# Antibody Fv designs against Streptococcus 8-oxo-dGTP diphosphatase

The target, 8-oxo-dGTP diphosphatase from Streptococcus (residues without a prefix): MSKNHFKLYAAVFPIIQDQNGNILLHRRQNTGYMDGFWDLAGTGHIDPNETATEALIRECQEELGIEIQAEALELIHTVHRTGQEDDFPYIYLYFKVSDFNGKPQIMEEKKNAELVWFAPDHLPDLMIEDRKIAILKALAGTIYQEWRT

The starting Fv (heavy chain H: and light chain L:, each numbered sequentially): VH: DVQLQESGPSLVKPSQTLSLTCSVTGDPITLGFVSWIRKFPGNRLEYMGYVTKDGSTSYNPSLKSRISITRDTSKNQYYLDLNSVTTEDTATYYCANKGLDYWGQGTLVTVSA VL: DIVLTQSPATLSVTPGNSVSLSCRASQSINDYFHWYQQKSHESPRLLIKAASVRASGIPSRFSGSGSGTDFTLSINSVETEDFGMYFCQQSIEVPVTFGGGTKLEIK

In silico complex, binder last:
């Protein structure tokens, strides 16, 4: 049998919420891309031999210094992203994070200016649009969408 | 809550510069850009451009040679200048945030000889 | 520029009936799409963000659907306060563009 099936990359996006439902965002700095904009923290690619939940736990520990148990994760939204300008198609996996140990803090101070909790109905004006749209859809109960770029 | 309010002249002569002020009050952490939008007679809306708190701008290409959007952060005011106006620039002018979920009341500017 | 085409231009309805307003984009804009209401002598008011998410304080009789190029605003059981102009707007690229509007009026 041929094993020449379509392949795509996968990335994880934690929607980290406090007990009031506020979402943790970080402001980018000194990256050369979307500096000054708010974004989800703890995002990243799934590495070889990793599950999606393992990748999310690893990324959140590396970027925020928090520990998350797999039982605190719920997949709430998926984006299949493909298009002409995207050489590498993606599956984006958005997880709700309802519990964690530790206090979120900036572990990469050169690239991250601040962490702030935002109410989901008052997300910041200067937010990366792709993330803002995905968060709004996820919290409204949309479980899947396709983006063609 | 963010509140925006436009002010300036209601009548401008052709070939002059239309100058408007947007005064902003409210929570500054959520306000990123100030945008200018106009509504022509006949209900067509046109996005004109924005300025950031840092002074960076983006203009609608249809206006790029005539438009200037500036700000004074100490007064929390944002300014629209539209040069060389004609009667076709008669419209209601609005300022808004980047997300276009907070709008000023709008100000009608008539361009007439 | 991305062109948004709204139809119909005018829609007459008896209060209590339901209506749908249409907006079509000239190219895919994913869900970077929003609906606004504007009543006489008022500023535009955001109704629906991201194609289907009601803005804060918007009654549940308003709903949005669609993705990509074809979008619909539905108003179930129209009330007298709902008459006015409705605009669609895309946020995927600069310059931001609006549809030409649909006037909702009493039949």
């Amino acid at each position: 049998m041929s094993k020449n099936h379509f392949k795509l990359y996968a990335a994880v996006f934690p929607i980290i919420q406090d007990q009031n439902g506020n979402i943790l965002l970080h402001r980018r700095q000194n990256t050369g891309y979307m500096d000054g904009f708010w974004d989800l923290a703890g995002t990243g690619h799934i590495d070889p031999n990793e599950t999606a939940t393992e990748a999310l736990i690893r990324e959140c520990q590396e970027e925020l210094g928090i520990e998350i148990q797999a039982e605190a994760l719920e997949l709430i939204h998926t984006v299949h992203r493909t298009g002409q300008e995207d050489d590498f198609p993606y599956i984006y996996l958005y997880f709700k994070v309802s519990d964690f140990n530790g206090k979120p803090q900036i572990m990469e101070e050169k690239k991250n200016a601040e962490l702030v909790w935002f109410a989901p109905d008052h997300l910041p004006d200067l937010m990366i649009e792709d993330r803002k749209i995905a968060i709004l859809k996820a919290l409204a109960g949309t479980i899947y969408q396709e983006w063609r770029t | 809550d963010v509140q925006l309010q436009e002010s300036g002249p209601s009548l401008v002569k052709p070939s002059q510069t239309l100058s408007l002020t947007c005064s902003v009050t409210g929570d500054p952490i959520t306000l990123g850009f100030v945008s200018w939008i106009r509504k022509f007679p006949g209900n067509r809306l046109e996005y004109m451009g924005y300025v950031t708190k840092d002074g960076s701008t983006s203009y609608n290409p249809s206006l790029k040679s005539r438009i200037s959007i500036t700000r004074d952060t100490s007064k929390n005011q944002y300014y629209l200048d539209l040069n060389s106006v004609t009667t076709e620039d008669t419209a209601t002018y609005y300022c808004a945030n980047k997300g276009l979920d907070y709008w000023g009341q709008g100000t009608l500017v008539t361009v007439s000889a | 520029d991305i062109v948004l085409t709204q139809s119909p231009a005018t829609l007459s309805v008896t209060p209590g009936n339901s209506v749908s307003l249409s907006c079509r984009a000239s190219q895919s804009i994913n869900d970077y799409f929003h609906w606004y209401q504007q009543k006489s002598h008022e500023s535009p008011r955001l109704l629906i963000k991201a194609a289907s998410v009601r803005a804060s304080g918007i009654p549940s009789r308003f709903s949005g659907s669609g993705s990509g190029t074809d979008f619909t605003l539905s108003i179930n059981s129209v009330e007298t306060e709902d008459f006015g102009m409705y605009f669609c707007q895309q946020s995927i690229e600069v310059p931001v563009t609006f549809g030409g509007g649909t006037k909702l009026e009493i039949k």

All structures and binding outcomes here were computed, and none was measured experimentally.

Mutant 1. With H:glycine 32 mutated to isoleucine in CDR-H1, the modelled complex appeared about as stable as the starting one. The backbone of H:Gly32 had hydrogen-bonded to the target's Asp125, whereas isoleucine only grazed that residue. The contacts did not explain why the lost bond cost so little. Glycine was kept.

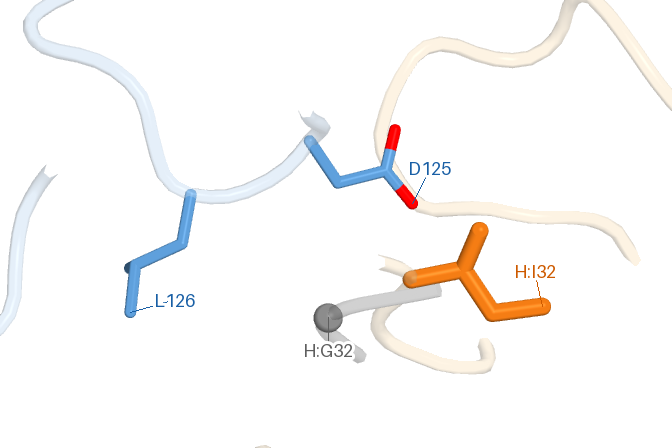
H:glycine 32 to isoleucine, with the old residue in gray, the new one in orange, and target Asp125 and Leu126 in blue. In every panel, a dashed line is a polar contact in that particular model; the text goes by what most predictions agree on, which may be fewer bonds.

Mutant 2. The predicted outcome of H:leucine 31 to serine, in CDR-H1, was a large loss of binding. Leucine had made only marginal contact with Asp125, yet the mutant could not be placed reliably on the target. A bulky hydrophobic residue here may have supported the shape of the loop.

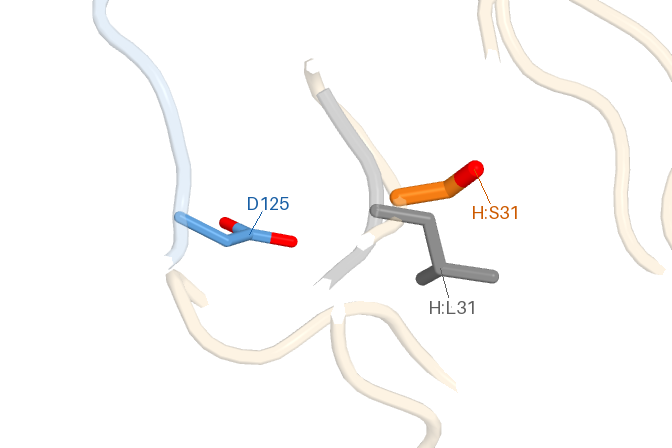
H:leucine 31 to serine, beside target Asp125.

Mutant 3. Changing L:asparagine 30 to histidine in CDR-L1 was predicted to disfavor binding strongly. Asparagine had rested against Trp147 and hydrogen-bonded to the backbone of Arg148. The larger ring may have been unable to reproduce that geometry, although the mutant's position was too uncertain to tell.

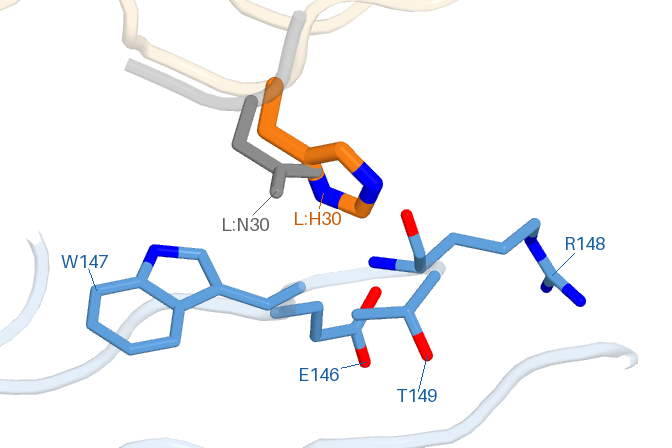
L:asparagine 30 to histidine, overlaid on the earlier design's pose, near target Trp147 and Arg148.

Mutant 4. The L:tyrosine 32 to glutamine mutant, set against the starting design, was an equivalent predicted binder. This CDR-L1 tyrosine had lain against Glu129, Asp130 and Ile133 and hydrogen-bonded to Asp130. Glutamine gave up Asp130 but reached Trp147. Elsewhere, H:Asp1 gained a hydrogen bond to His122 and L:Val53 met Lys137, so gains and losses may have cancelled. The mutation was not kept.

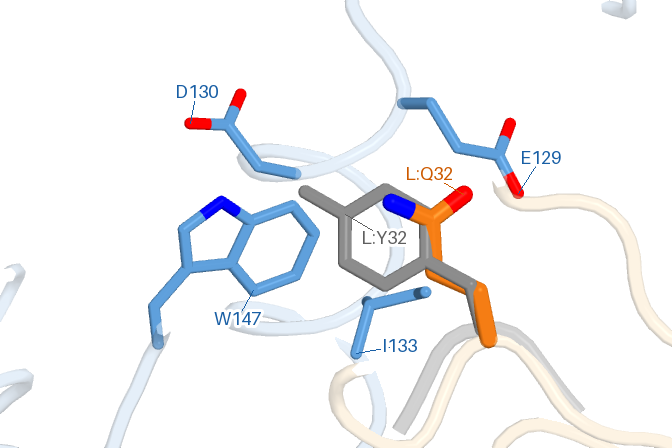
L:tyrosine 32 to glutamine, with target Glu129, Asp130, Ile133 and Trp147.

Mutant 5. Taken alone, H:lysine 98 to glycine in CDR-H3 was expected to tighten binding. Lysine's packing against Asp125 and Leu126 disappeared, but the backbone hydrogen bond to Asp125 survived. H:Ile29 now met Trp38 and Val116, and H:Phe33 met Asp125, suggesting that removing the long side chain let CDR-H1 settle closer. This became the best design so far.

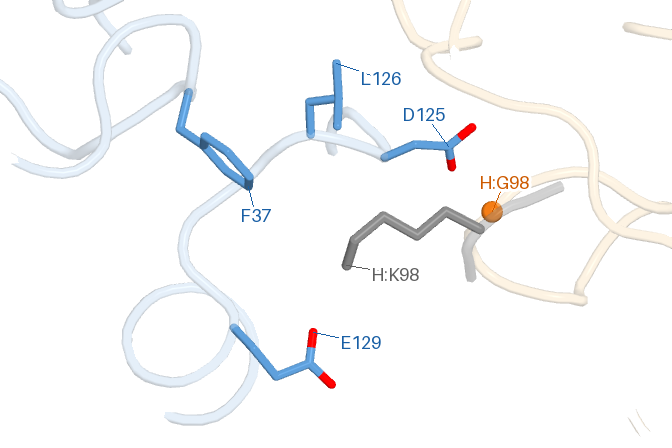
H:lysine 98 to glycine, with target Phe37, Asp125, Leu126 and Glu129.

Mutant 6. Carrying H:leucine 31 to phenylalanine, H:glycine 99 to serine and L:serine 52 to aspartate, the modelled complex appeared more stable than the best design so far. H:Phe31, like leucine, only brushed Asp125. In CDR-H3, H:Ser99 kept the backbone bond to Asp125 and added hydroxyl bonds to Asp125 and Lys132. In CDR-L2, L:Asp52 turned a hydrogen bond with Lys137 into a salt bridge. L:Asp31 also gained a hydrogen bond to Gln145. The added polar contacts plausibly helped, but no single mutation could be credited. All three were carried forward.

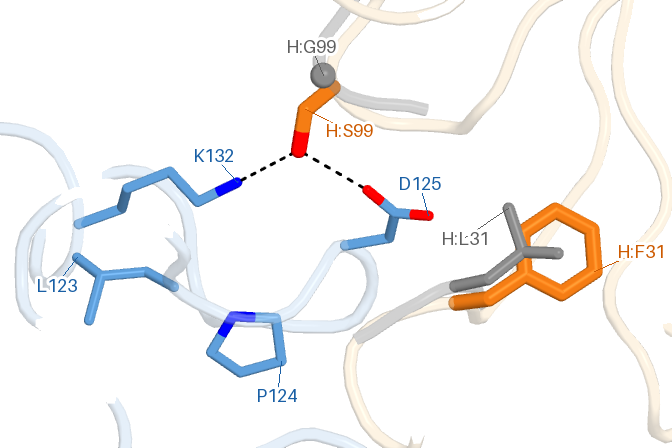
H:glycine 99 to serine and H:leucine 31 to phenylalanine, with target Leu123, Pro124, Asp125 and Lys132.

Mutant 7. The computed outcome of H:phenylalanine 33 to tryptophan, L:asparagine 30 to leucine and L:alanine 50 to glycine was a large loss of binding relative to mutant 6. Beforehand, H:Phe33 had leaned on Asp125 and Leu126, L:Asn30 had engaged Trp147 and Arg148, and L:Ala50 had contacted Ile133 and Lys137. No dependable complex emerged, so the effects of a larger ring, a missing amide and a missing methyl group could not be separated.

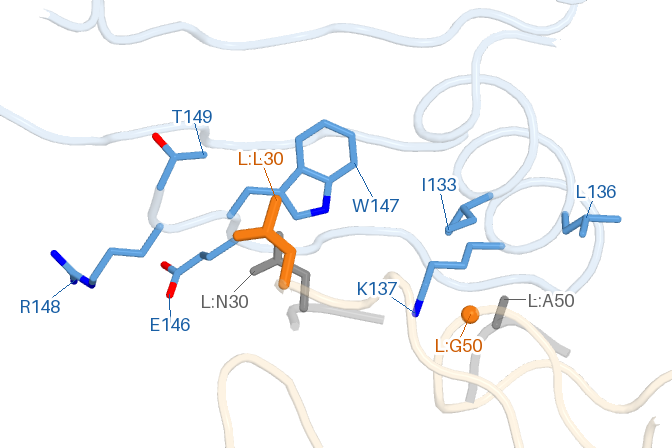
L:alanine 50 to glycine and L:asparagine 30 to leucine, near target Ile133, Leu136, Lys137, Trp147 and Arg148.

Mutant 8. By itself, L:alanine 50 to glycine in CDR-L2 disfavored predicted binding. The backbone still hydrogen-bonded to Lys137, but the contact with Ile133 was gone. The methyl group probably supplied a useful hydrophobic fit against the target helix. The loss was smaller than in mutant 7, implying that at least one other mutation had contributed there.

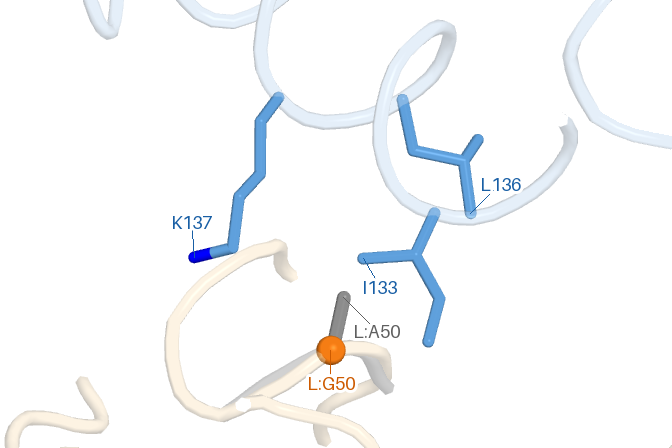
L:alanine 50 to glycine, with target Ile133, Leu136 and Lys137.

Mutant 9. The H:glycine 98 to tryptophan mutant, set against the best design so far, was a far weaker predicted binder. Tryptophan retained the backbone bond to Asp125 and pressed against that residue, while H:Phe33 lost its own contact with it. Bulk here seemed to undo part of the closer fit seen in mutant 5.

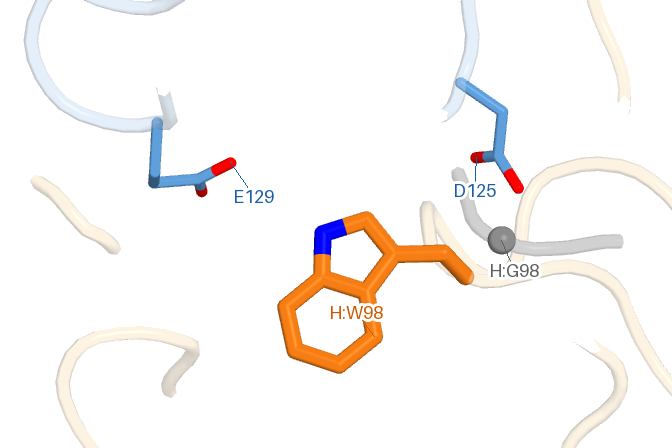
H:glycine 98 to tryptophan, with target Asp125 and Glu129.

Mutant 10. On its own, H:glycine 32 to serine was expected to loosen binding. Serine preserved the backbone bond to Asp125 and added contact with Leu126, so the contacts did not account for the loss. Mutant 6 remained the best design so far.

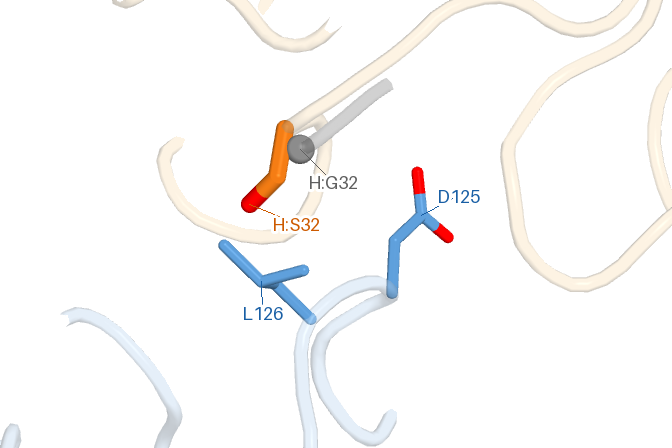
H:glycine 32 to serine, with target Asp125 and Leu126.

Mutant 11. With H:threonine 30 to tyrosine, H:asparagine 97 to tyrosine and H:serine 99 to arginine, the computed complex appeared far less stable. All three original residues had hydrogen-bonded to Asp125. H:Thr30 had also sat against Phe118 and Pro124, and H:Ser99 had bonded to Lys132. The mutant's placement was unreliable. Large side chains may have crowded Asp125, and arginine may have repelled Lys132, but neither idea was tested separately.

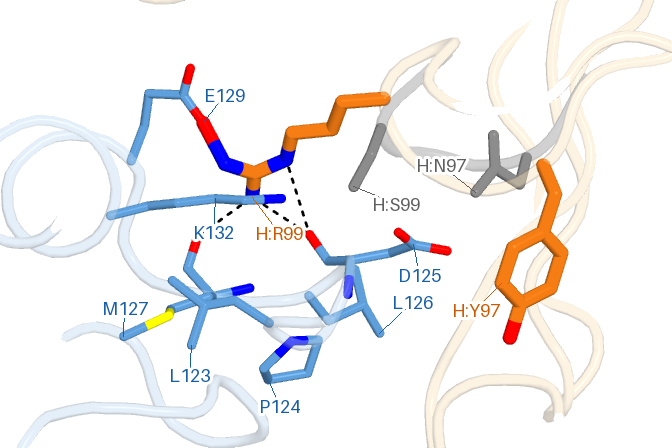
H:serine 99 to arginine and H:asparagine 97 to tyrosine, near target Asp125, Leu126, Glu129 and Lys132.

Mutant 12. The predicted result of H:threonine 30 to isoleucine, H:tyrosine 102 to glycine and L:serine 91 to glycine was a steep drop in binding. H:Thr30 had contacted Phe118, Pro124 and the Asp125 backbone, H:Tyr102 in CDR-H3 had skimmed His122, and L:Ser91 in CDR-L3 had hydrogen-bonded to Glu129. Glycine lacks the hydroxyl for that last bond, but without a trustworthy structure or single mutants, the cause stayed open.

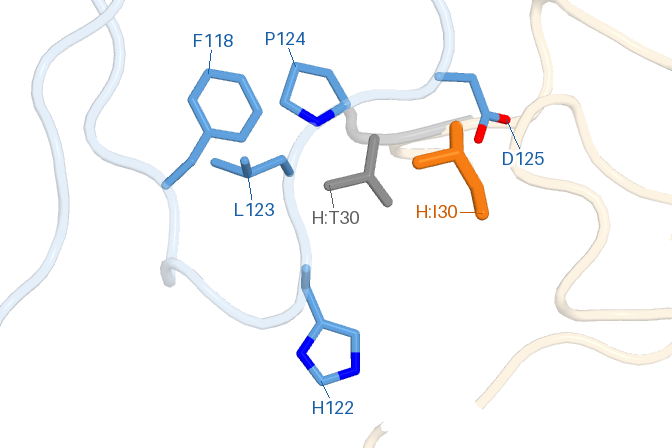
H:threonine 30 to isoleucine, overlaid on the earlier design's pose, near target Phe118, His122, Pro124 and Asp125.

Mutant 13. Within CDR-H3, H:glycine 98 to glutamate was predicted to disfavor binding. Glutamate lay against Asp125 and hydrogen-bonded to the Leu126 backbone, but glycine's backbone bond to Asp125 was lost. Bringing two negative charges together may have added to the cost of fitting a side chain here.

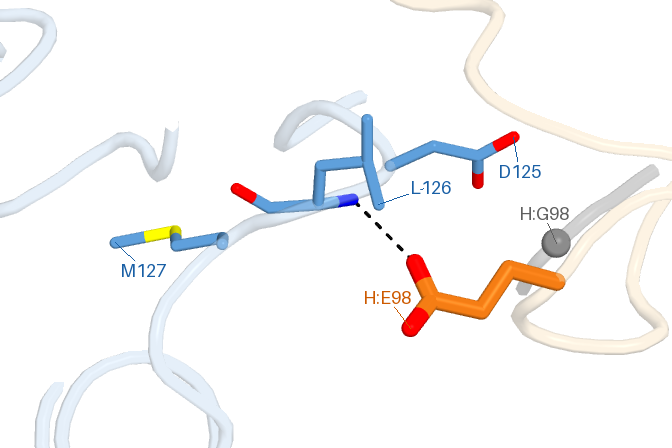
H:glycine 98 to glutamate, with target Asp125, Leu126 and Met127.

Mutant 14. The H:glycine 98 to leucine mutant, compared with the best design so far, was a much weaker binder in the prediction. Leucine kept the backbone bond and added packing against Asp125, but H:Gly32 lost its bond to that residue. As with tryptophan, an uncharged side chain disturbed a CDR-H1 contact, which pointed to crowding.

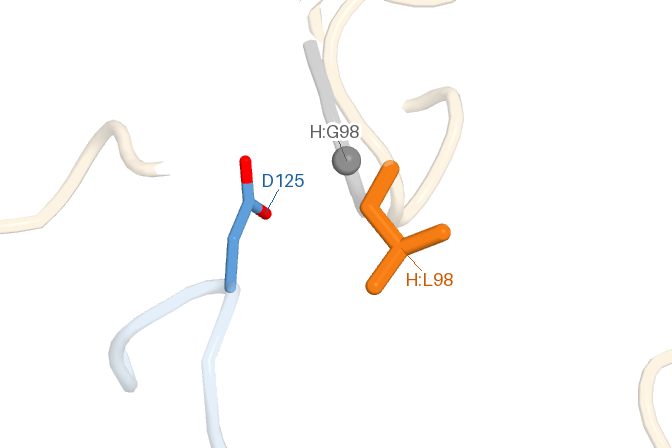
H:glycine 98 to leucine, beside target Asp125.

Mutant 15. Taken alone, L:tyrosine 32 to phenylalanine was expected to give tighter binding than mutant 6. The ring still covered Glu129, Asp130, Ile133 and Trp147, while the hydroxyl's bond to Asp130 disappeared, as did the bond between L:Asp31 and Gln145. These losses did not explain the gain, though they suggested that packing mattered more here than the hydroxyl. This became the best design so far.

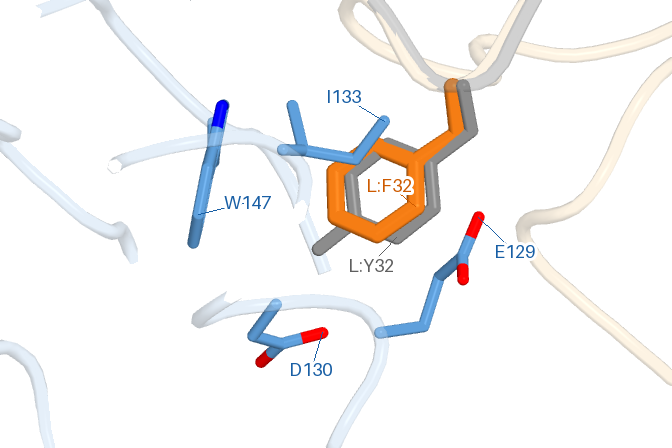
L:tyrosine 32 to phenylalanine, with target Glu129, Asp130, Ile133 and Trp147.

Mutant 16. Carrying H:glycine 32 to lysine, the modelled complex appeared less stable than that of mutant 15. Like serine, lysine retained the backbone bond to Asp125 and reached Leu126, and it formed no salt bridge despite its charge. The reason for the loss was unclear, particularly since isoleucine had been tolerated in the starting design.

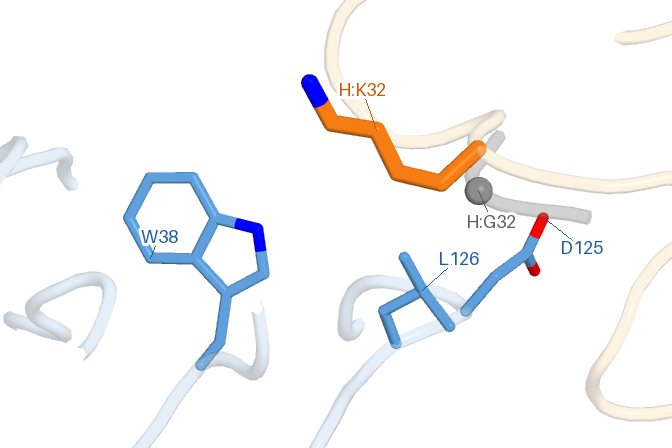
H:glycine 32 to lysine, with target Trp38, Asp125 and Leu126.

Mutant 17. The computed outcome of H:glycine 98 to leucine, now made in mutant 15, was a loss of binding. Leucine again lay against Asp125 with its backbone bond intact, and H:Gly32 again lost its bond. H:Thr30 also lost contact with His122, consistent with bulk in CDR-H3 displacing CDR-H1.

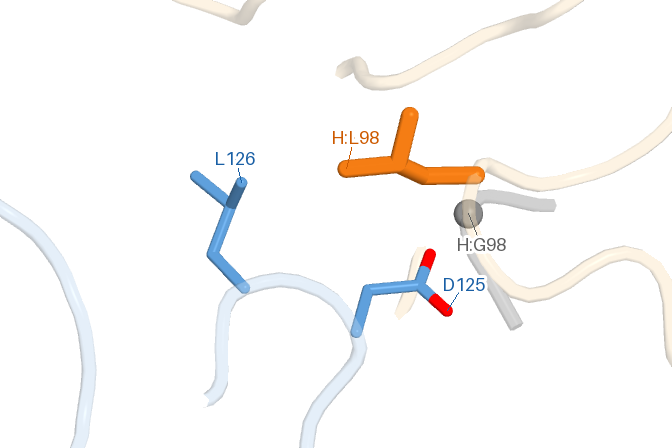
H:glycine 98 to leucine, with target Asp125 and Leu126.

The best design overall was mutant 15, predicted to bind far better than the start. It combined H:lysine 98 to glycine, H:leucine 31 to phenylalanine, H:glycine 99 to serine, L:serine 52 to aspartate and L:tyrosine 32 to phenylalanine, and its interface was modelled with confidence.

The final Fv: VH: DVQLQESGPSLVKPSQTLSLTCSVTGDPITFGFVSWIRKFPGNRLEYMGYVTKDGSTSYNPSLKSRISITRDTSKNQYYLDLNSVTTEDTATYYCANGSLDYWGQGTLVTVSA VL: DIVLTQSPATLSVTPGNSVSLSCRASQSINDFFHWYQQKSHESPRLLIKAADVRASGIPSRFSGSGSGTDFTLSINSVETEDFGMYFCQQSIEVPVTFGGGTKLEIK

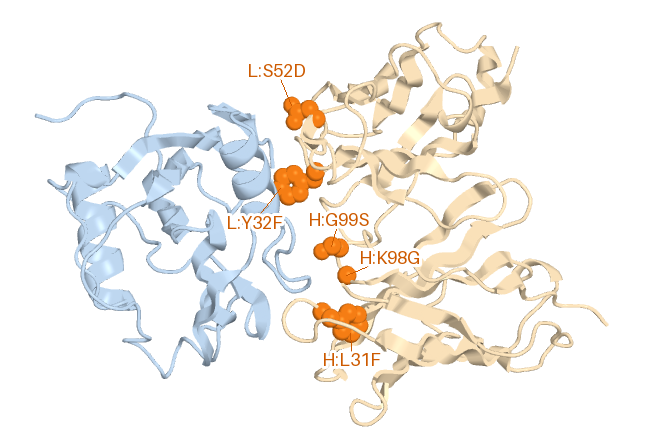
The whole final complex, with the target in pale blue, the binder in pale orange and the side chains that differ from the start as orange spheres.

On the heavy chain, the predictions favored a close, largely backbone-mediated grip on the target's Asp125, with hydrogen bonds from H:Thr30, H:Gly32, H:Asn97, H:Gly98 and H:Ser99. Glycine at H:98 outperformed lysine, glutamate, leucine and tryptophan, and nothing tried improved on glycine at H:32. Around this grip, H:Ile29 rested on Trp38, Val116 and Phe118, and H:Phe33 on Asp125 and Leu126. Position H:31 appeared to need a large hydrophobic residue despite its minimal contact.

On the light chain, the predictions favored nonpolar packing around Ile133, with phenylalanine at L:32 and alanine at L:50. Polar partners flanked that patch: L:Asp31 and L:Asp52 paired with Lys137, L:Ser91 with Glu129, and L:Asn30 with the Arg148 backbone. The support for L:Asp52, H:Ser99 and H:Phe31 came only from their combination.

The predictions argued against bulky or acidic residues at H:98, serine or lysine at H:32, serine at H:31, histidine at L:30 and glycine at L:50. Near Asp125, they generally favored leaving room for backbone hydrogen bonds over adding side-chain bulk.